User: The target is a flavodoxin-like domain-containing protein from Thermotogae.

Target sequence: MKSIVVYFSYDESTKALAEAMASSIGADLLRLVPTGEFTRTYYHHVENPEQIETTPGYDPDKEHIWGSESVTMNNSPELEPYSFDPNMYDFIVLGSPVWALTYAPPINTFLQENKIQGKKIALFCTHEGMIGGALENLKKALKGNEVVQESDFESPSSRLEEYIETAKEWVREVKESL

Starting minibinder sequence: SRSKYLQLLPDDLYEKLLSEIYKFIEKNIKNLNIIEIYKAILKIIKSGGVTENPEKRAESFVKLFHSP

Computed backbone of the complex, before any changes:
């Protein structure tokens, strides 16, 4: 069974889980990388949003606000070029951080650019405690597929070693059940 | 656990933030950006009488709804 893990990650925690999942089941791995104004990575403080700085110099010990005033949750940001053919895969794992109680906008672009139908899907999200409708909205966006399992990972950067092992076990069990 | 900027919020203000910001996001989900969420949080914090580091507290609180 040919498998792929597709994800968006603003920093490294969702990325680490996606990489672990792909390694665990021998899946291909695709990171969605937005471009343009979406690539502005910070307001250091919202009083000066016009002075947004990029990720170079990112300090994880500082409180930062990510994103841009021009990016809303219904946006479909342009993605860096990538190779993806849904006809090559029987099983797709799709991962997103939770933004404003839903999945992140790069997923919108990916689903608009690719006709994904008749696939078995596993969903995961990363969040800081307020998951909202992120998984529900992903399922709605994947109408025409079979969502076989879903999982969430709360505050993965603080439990990363534990969650890497949990993610590997979870995706392995999901694939074995197919 | 909460950041240092969230641990000192009074419990009733923290619960008000959770409830009101959740509703604010749900009402506006298609047209909402993170700056509007931050500003809504900051307004509630300031109206609750918090004078020490209200901007940093708002920045910490918004992360509950905006995972990096």
């Amino acid at each position: 069974m040919k498998s792929i893990v597709v994800y968006f990650s603003y920093d490294e925690s969702t990325k680490a889980l996606a990489e672990a999942m792909a390694s665990s089941i021998g899946a291909d791995l695709l990171r969605l990388v937005p471009t343009g104004e979406f690539t502005r990575t910070y307001y250091h403080h919202v009083e000066n949003p016009e002075q947004i700085e990029t990720t170079p110099g990112y300090d994880p010990d500082k409180e930062h606000i990510w994103g841009s005033e021009s990016v809303t949750m219904n946006n479909s940001p342009e993605l860096e070029p990538y190779s993806f053919d849904p006809n090559m895969y029987d099983f797709i794992v799709l991962g997103s951080p939770v933004w404003a109680l839903t999945y992140a906008p790069p997923i919108n672009t990916f689903l608009q650019e690719n006709k994904i139908q008749g696939k078995k899907i596993a969903l995961f999200c990363t969040h800081e405690g307020m998951i909202g409708g992120a998984l529900e909205n992903l399922k709605k966006a994947l109408k025409g597929n079979e969502v076989v399992q879903e999982s969430d990972f709360e505050s993965p950067s603080s439990r990363l070693e534990e969650y890497i092992e949990t993610a590997k076990e979870w995706v392995r069990e999901v694939k074995e059940s197919l | 656990s909460r950041s240092k900027y969230l641990q000192l919020l009074p419990d009733d203000l923290y619960e008000k933030l959770l409830s009101e910001i959740y509703k604010f996001i749900e009402k506006n989900i298609k047209n909402l950006n993170i700056i509007e969420i931050y500003k809504a949080i900051l307004k509630i914090i300031k109206s609750g009488g918090v004078t020490e580091n209200p901007e940093k507290r708002a920045e910490s609180f918004v992360k509950l709804f905006h995972s990096p």

Expert: All structures and binding effects here are computational predictions, not experimental measurements.

User: Do the binder substitutions K30P, Y38E and P68K make it bind the target better?

Expert: No, it is predicted to bind far worse, so the starting design remains the current lead. There, binder Lys30 hydrogen-bonds through its backbone to target Thr72 and Asn74, Tyr38 rests against target Ile65, and Pro68 makes backbone hydrogen bonds with target Tyr10 and Asp11. The variant cannot be placed reliably on the target. Proline may distort the loop, and glutamate may suit a hydrophobic neighbor poorly, but neither effect is isolated.

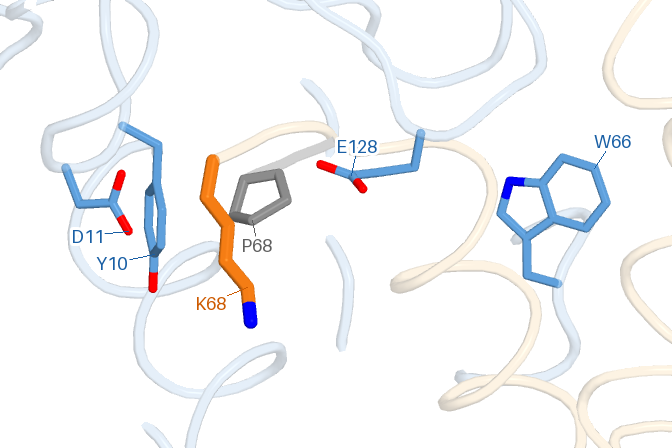
P68K near target Tyr10, Asp11 and Trp66, with the old side chain gray, the new one orange and target residues blue. Each close-up shows one of several predicted models, with close polar atoms joined by dashes; the discussion ignores those that don't recur across predictions.

User: Should N31F, E55Q and L64R go into affinity maturation?

Expert: No; they seem to undermine predicted binding severely. Binder Leu64 shares a backbone hydrogen bond with target Met130, whereas Arg64 bonds to the backbone of target Glu128. Binder positions 31 and 55 have little contact before or after. Elsewhere, binder Lys30 loses its bond to target Asn74, and Lys63 its salt bridge with target Glu63. These losses may contribute, though no single substitution can be blamed.

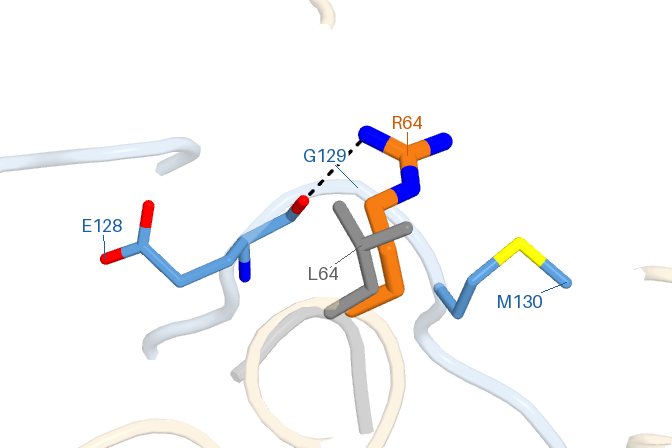
L64R beside target Glu128, Gly129 and Met130.

User: Can you tell me whether I29R, N33T and I45V improve or worsen binding?

Expert: They improve predicted binding, and this variant becomes the current lead. In the binder's loop, Ile29 lies against target Thr102; the longer Arg29 also reaches target Met73 and Ala100, hydrogen-bonding to the latter's backbone. Arginine plausibly suits this spot because its stem packs while its tip donates hydrogen bonds. Binder Thr33 gives up asparagine's bond to the backbone of target Glu69 but touches both Glu69 and Ser70, while position 45 stays off the interface. Binder Phe65 and His66 also gain bonds to the target backbone at Leu101 and Ala100, respectively. The credit belongs to the set.

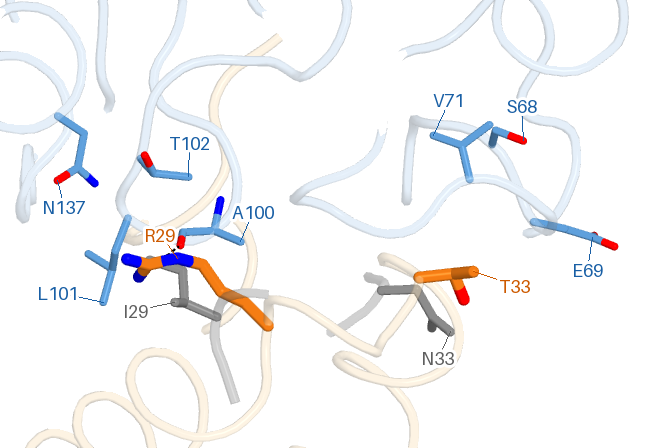
N33T and I29R with target Glu69, Ala100, Leu101 and Thr102.

User: Does adding R29Y, K30Q and F65V make it bind better?

Expert: No, predicted binding stays about the same, so they are left out. Binder Tyr29 keeps contact with target Met73 and Thr102 and hydrogen-bonds to Asn137 in place of Ala100. Binder Gln30 adds a backbone bond to target Asn74. Binder Val65 loses contact with target Met130 but retains its backbone bonds, which need no aromatic ring. Gains and losses may cancel.

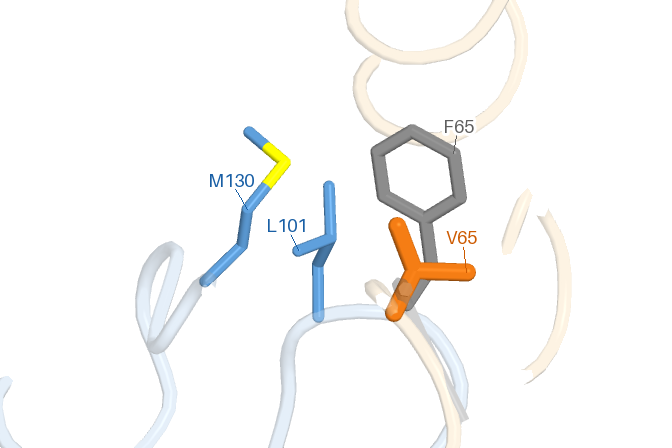
F65V beside target Leu101 and Met130.

User: Should E26F, L64A and F65H be carried forward?

Expert: No; they are predicted to weaken binding greatly, and no dependable bound arrangement emerges. In the current lead, binder Glu26 only grazes target Leu101, Leu64 bonds to the backbone of target Met130, and Phe65 covers both of those target residues. A smaller side chain at 64 and a more polar one at 65 may support this hydrophobic patch poorly, although E26F could also contribute.

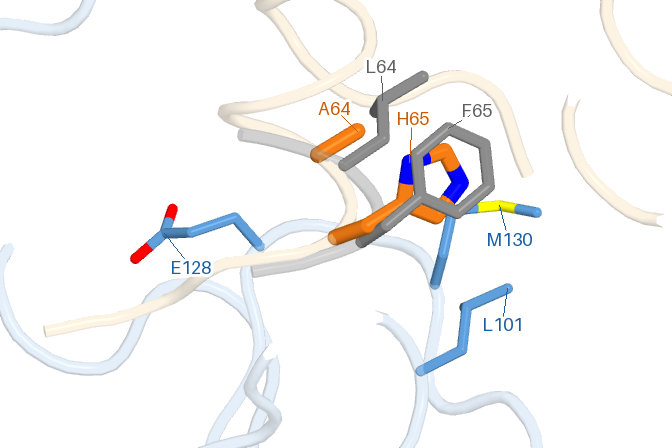
F65H and L64A with target Leu101, Glu128 and Met130.

User: Does K30L alone improve or worsen binding?

Expert: Neither; it looks neutral in the prediction and is not kept. Like lysine, binder Leu30 bonds through its backbone to target Thr72 and leans on Asn74. Some hydrogen bonds elsewhere disappear without evident cost. The positive charge at this loop position seems dispensable.

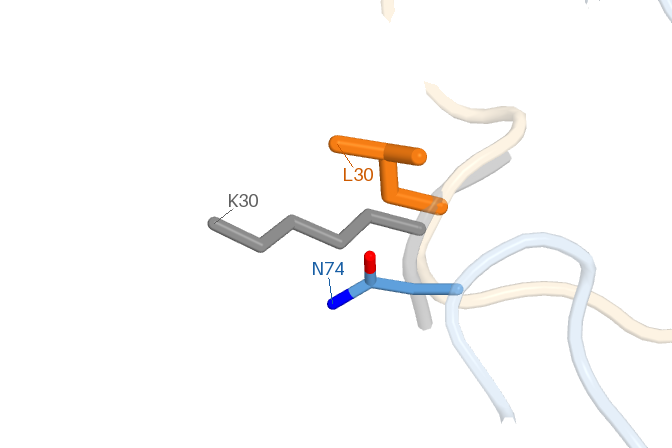
K30L next to target Asn74.

User: Quick question: does E26M make it bind better?

Expert: No, computed binding is about level, and the current lead stands. Binder Met26, in helix 2, settles against target Leu101, which glutamate hardly reaches, and binder Arg29 gains a bond to that residue's backbone. However, binder Leu32 loses its backbone bond with target Met73, and Ile34 its contact with target Gly67, perhaps offsetting the added hydrophobic contact.

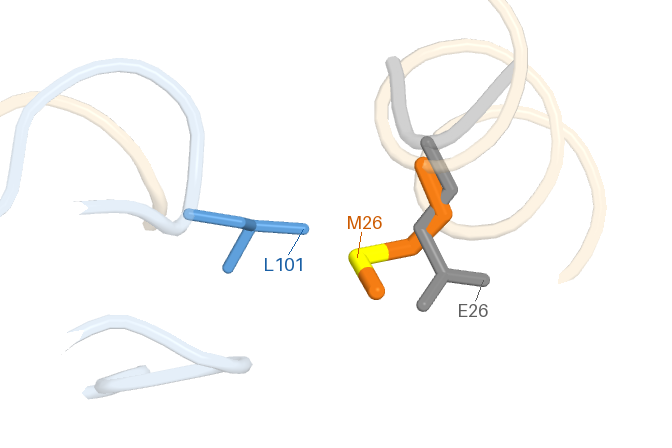
E26M next to target Leu101.

User: Should Y22F, N31P and L32W go into affinity maturation?

Expert: No; predicted binding falls sharply. Without its hydroxyl, binder residue 22 keeps target Met130 but loses Leu101. Binder Pro31 gains packing against target Thr72 and Asn74, yet Trp32 merely brushes the target and lacks leucine's backbone bond with Met73. Binder Ile25 and Arg29 both lose target Ala100. Proline and a bulky ring may reshape the loop, though their effects cannot be separated from Y22F.

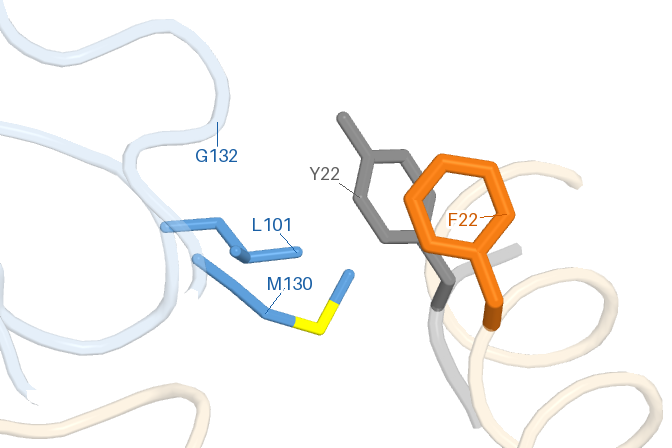
Y22F with target Leu101, Met130 and Gly132.

User: Can you tell me whether I25F improves or worsens binding?

Expert: It worsens predicted binding, so isoleucine stays. Binder Phe25, in helix 2, touches the same target residues, Ala100 and Leu101. The losses appear nearby: binder Arg29 comes away from target Met73 and Thr102, and Leu32 loses its backbone bond with target Met73. Binder Ile35 does gain contact with target Tyr42, but the larger ring probably crowds the neighboring loop.

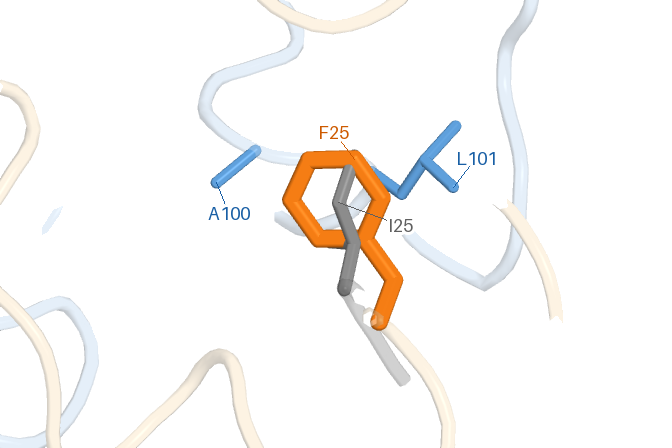
I25F beside target Ala100 and Leu101.

User: Do I25Y, I35M and S67N make it bind better?

Expert: No, it is expected to bind far worse. New hydrogen bonds do form: binder Tyr25 with target Asn137, Met35 with the backbone of target Glu69, and Asn67 with target Thr126. But binder residue 25 loses target Ala100, residue 67 loses its bond to target Trp66, and Arg29 no longer lies against target Met73, Ala100 or Thr102. This echoes I25F, suggesting that a ring at 25 displaces the arginine, though the other substitutions may share responsibility.

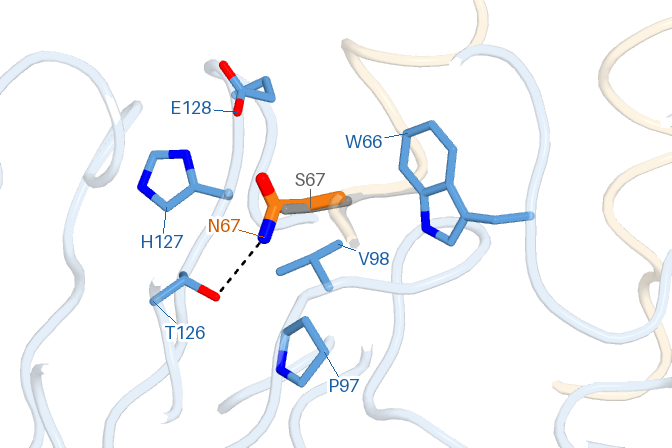
S67N among target Trp66, Val98, Thr126, His127 and Glu128.

User: Should L32F, I35R and K56V be taken forward?

Expert: No; they seem to undermine modelled binding. Binder Phe32 adds packing against target Met73 and Ala100, Arg35 trades contact with target Ile65 for salt bridges to Glu63 and Glu69, and Val56 meets target Ile52 and Tyr58. However, the whole binder shifts, bringing its N-terminal region onto the target while its Ile25 and Arg29 leave target Ala100. The attractive new contacts apparently fail to repay that rearrangement.

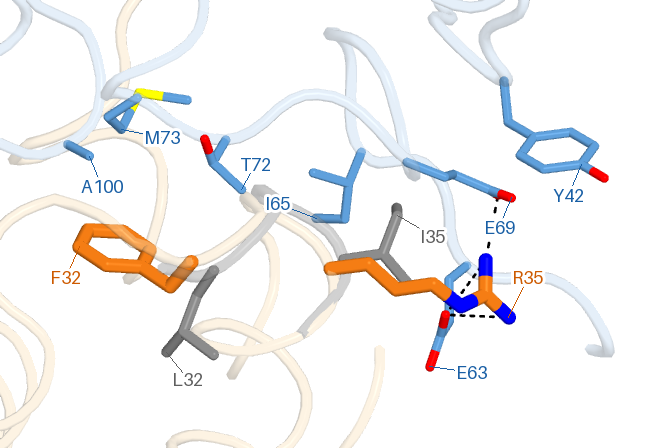
L32F and I35R with target Glu63, Glu69, Met73 and Ala100.

User: Does R29K improve or worsen binding?

Expert: Neither; the prediction looks neutral, and arginine is retained. Binder Lys29 lies against the same target residues, Met73, Ala100 and Thr102. It lacks arginine's bond to target Ala100 but makes a backbone bond with Met73, which binder Leu32 gives up. A long side chain seems more important here than arginine's particular tip.

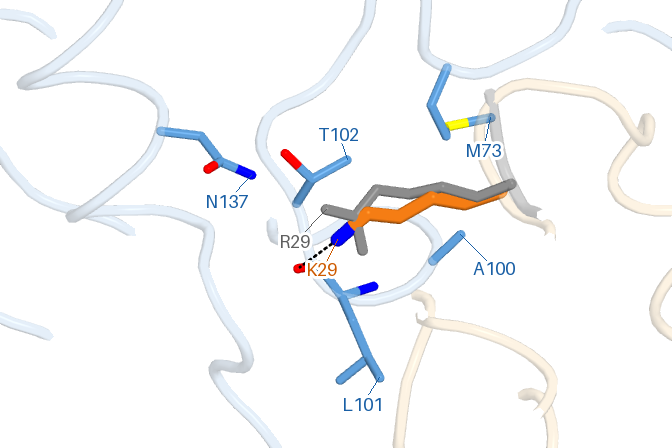
R29K among target Met73, Ala100 and Thr102.

User: Does S60H make the binder bind better?

Expert: No, predicted binding stays about the same, and the current lead is unchanged. Binder Ser60, in helix 4, only skims target Glu63, and histidine finds no lasting contact. Binder Thr33 gains contact with target Thr72, and Glu59 no longer sits near the like-charged target Glu63, but neither change brings a clear benefit.

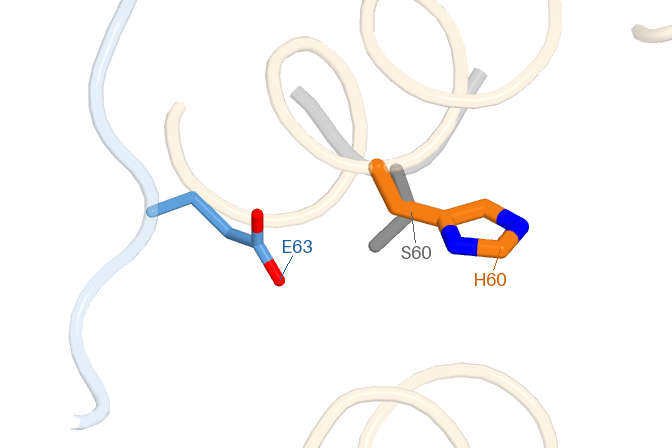
S60H near target Glu63.

User: Should K30L, L32Y and E59P go into affinity maturation?

Expert: No; predicted binding is far poorer, with no trustworthy placement on the target. In the current lead, the backbones of binder Lys30 and Leu32 bond to target Thr72 and Met73, while binder Glu59 sits near target Glu63. K30L alone looks neutral, so suspicion falls on the others. Proline removes a charge repulsion but may disrupt helix 4, since it lacks a backbone amide hydrogen, and tyrosine may be too bulky for the loop.

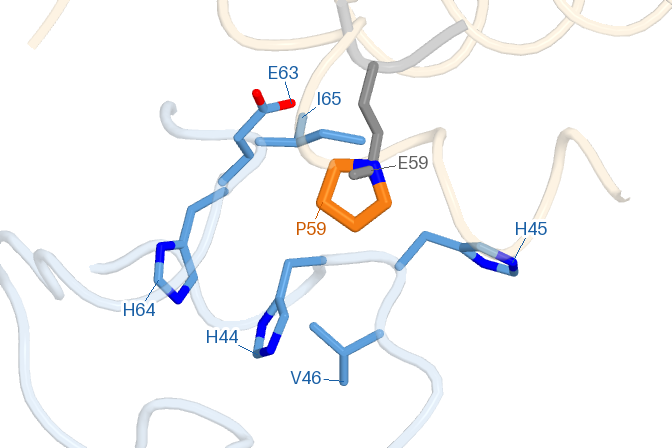
E59P, with the variant laid onto the earlier design's pose, near target His45, Glu63 and Ile65.

User: Can you tell me whether Y38F improves or worsens binding?

Expert: Neither; it is predicted to be neutral and is not adopted. Binder Phe38, in helix 3, keeps tyrosine's contact with target Ile65 and also touches Glu63, while binder Phe65 and His66 lose their respective bonds to target Leu101 and Ala100. The ring seems sufficient for packing without the hydroxyl.

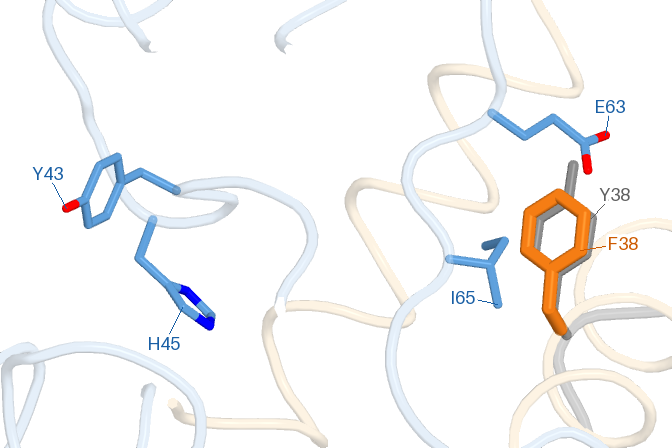
Y38F beside target Glu63 and Ile65.

User: Quick question: does P68H make it bind better?

Expert: No, modelled binding hardly changes, so proline stays. At the binder's C-terminus, His68 preserves the backbone bonds with target Tyr10 and Asp11 and still rests against Asp11 and Trp66, though no longer against Tyr10. The attachment seems to rely mainly on the backbone, which would explain the tolerance.

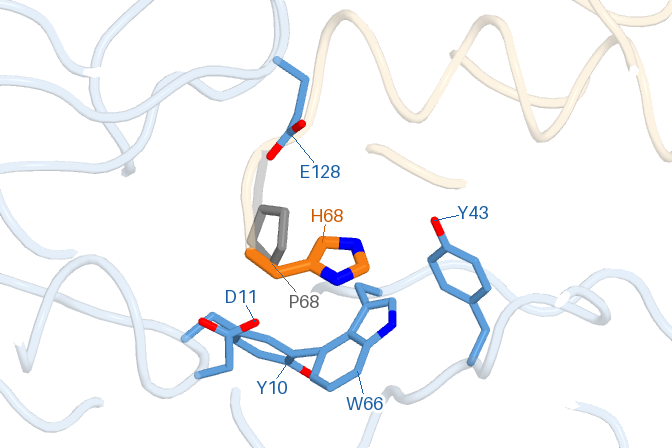
P68H with target Tyr10, Asp11 and Trp66.

User: Should I35N go into affinity maturation?

Expert: Yes; it seems to boost predicted binding, and this variant becomes the current lead. Binder Ile35, in helix 3, presses against target Ile65 and Glu69, whereas Asn35 only grazes Ile65, so local contacts do not explain the gain. Elsewhere, binder Arg29 gains bonds to the target backbone at Met73 and Leu101, and binder Glu59 is no longer close to target Glu63. Binder Leu32 loses its bond with target Met73, and Ile34 its contact with target Gly67. The substitution may let the adjoining loop settle more favorably.

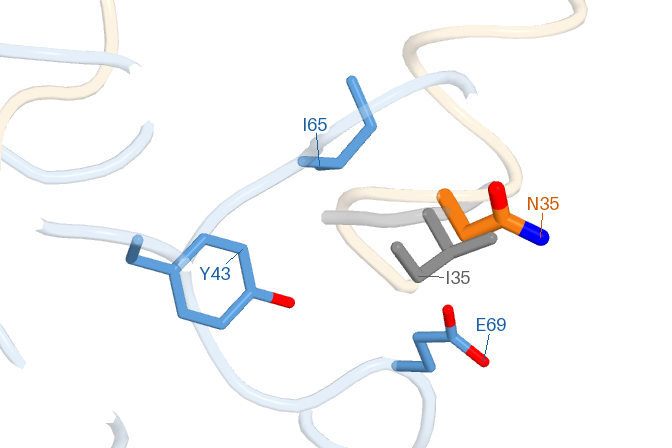
I35N near target Tyr43, Ile65 and Glu69.

User: Which design is best overall, and what does this target want from a binder?

Expert: The best carries I29R, N33T, I35N and I45V. It is predicted to bind better than the starting design, with a confidently modelled interface.

Final sequence: SRSKYLQLLPDDLYEKLLSEIYKFIEKNRKNLTINEIYKAILKIVKSGGVTENPEKRAESFVKLFHSP

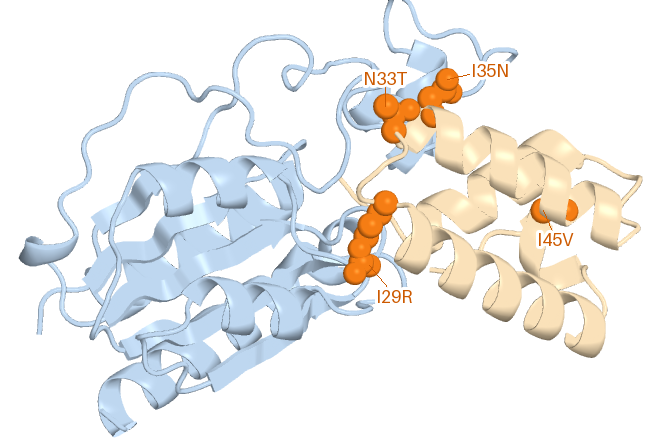
The final complex, with the target pale blue, the binder pale orange and side chains that differ from the start as orange spheres.

The predictions favor hydrophobic cover for target Ala100, Leu101 and Met130, supplied by binder Tyr22, Ile25 and Phe65, with isoleucine preferred to a ring at 25. Binder position 29 suits a long side chain that reaches target Met73 and Thr102, with arginine and lysine performing alike. Binder Ile34 and an aromatic ring at 38 cover target Ile65, Thr33 lies along target residues 69 to 71, and binder position 35 does better with asparagine than isoleucine.

Much of the remaining interface is backbone hydrogen bonding, from binder residue 30 and residues 64 to 68. Side chains there can sometimes vary, as Leu30 and His68 show, provided that the backbone stays in place.

The predictions argue against extra bulk at binder position 25. Aromatic residues at 32, replacements for Leu64, and prolines at 30, 31 or 59 also warrant caution, although they appear only in combined substitutions. Above all, the predictions favor keeping the binder seated around target Ala100 over adding hydrogen bonds or salt bridges at the expense of that fit.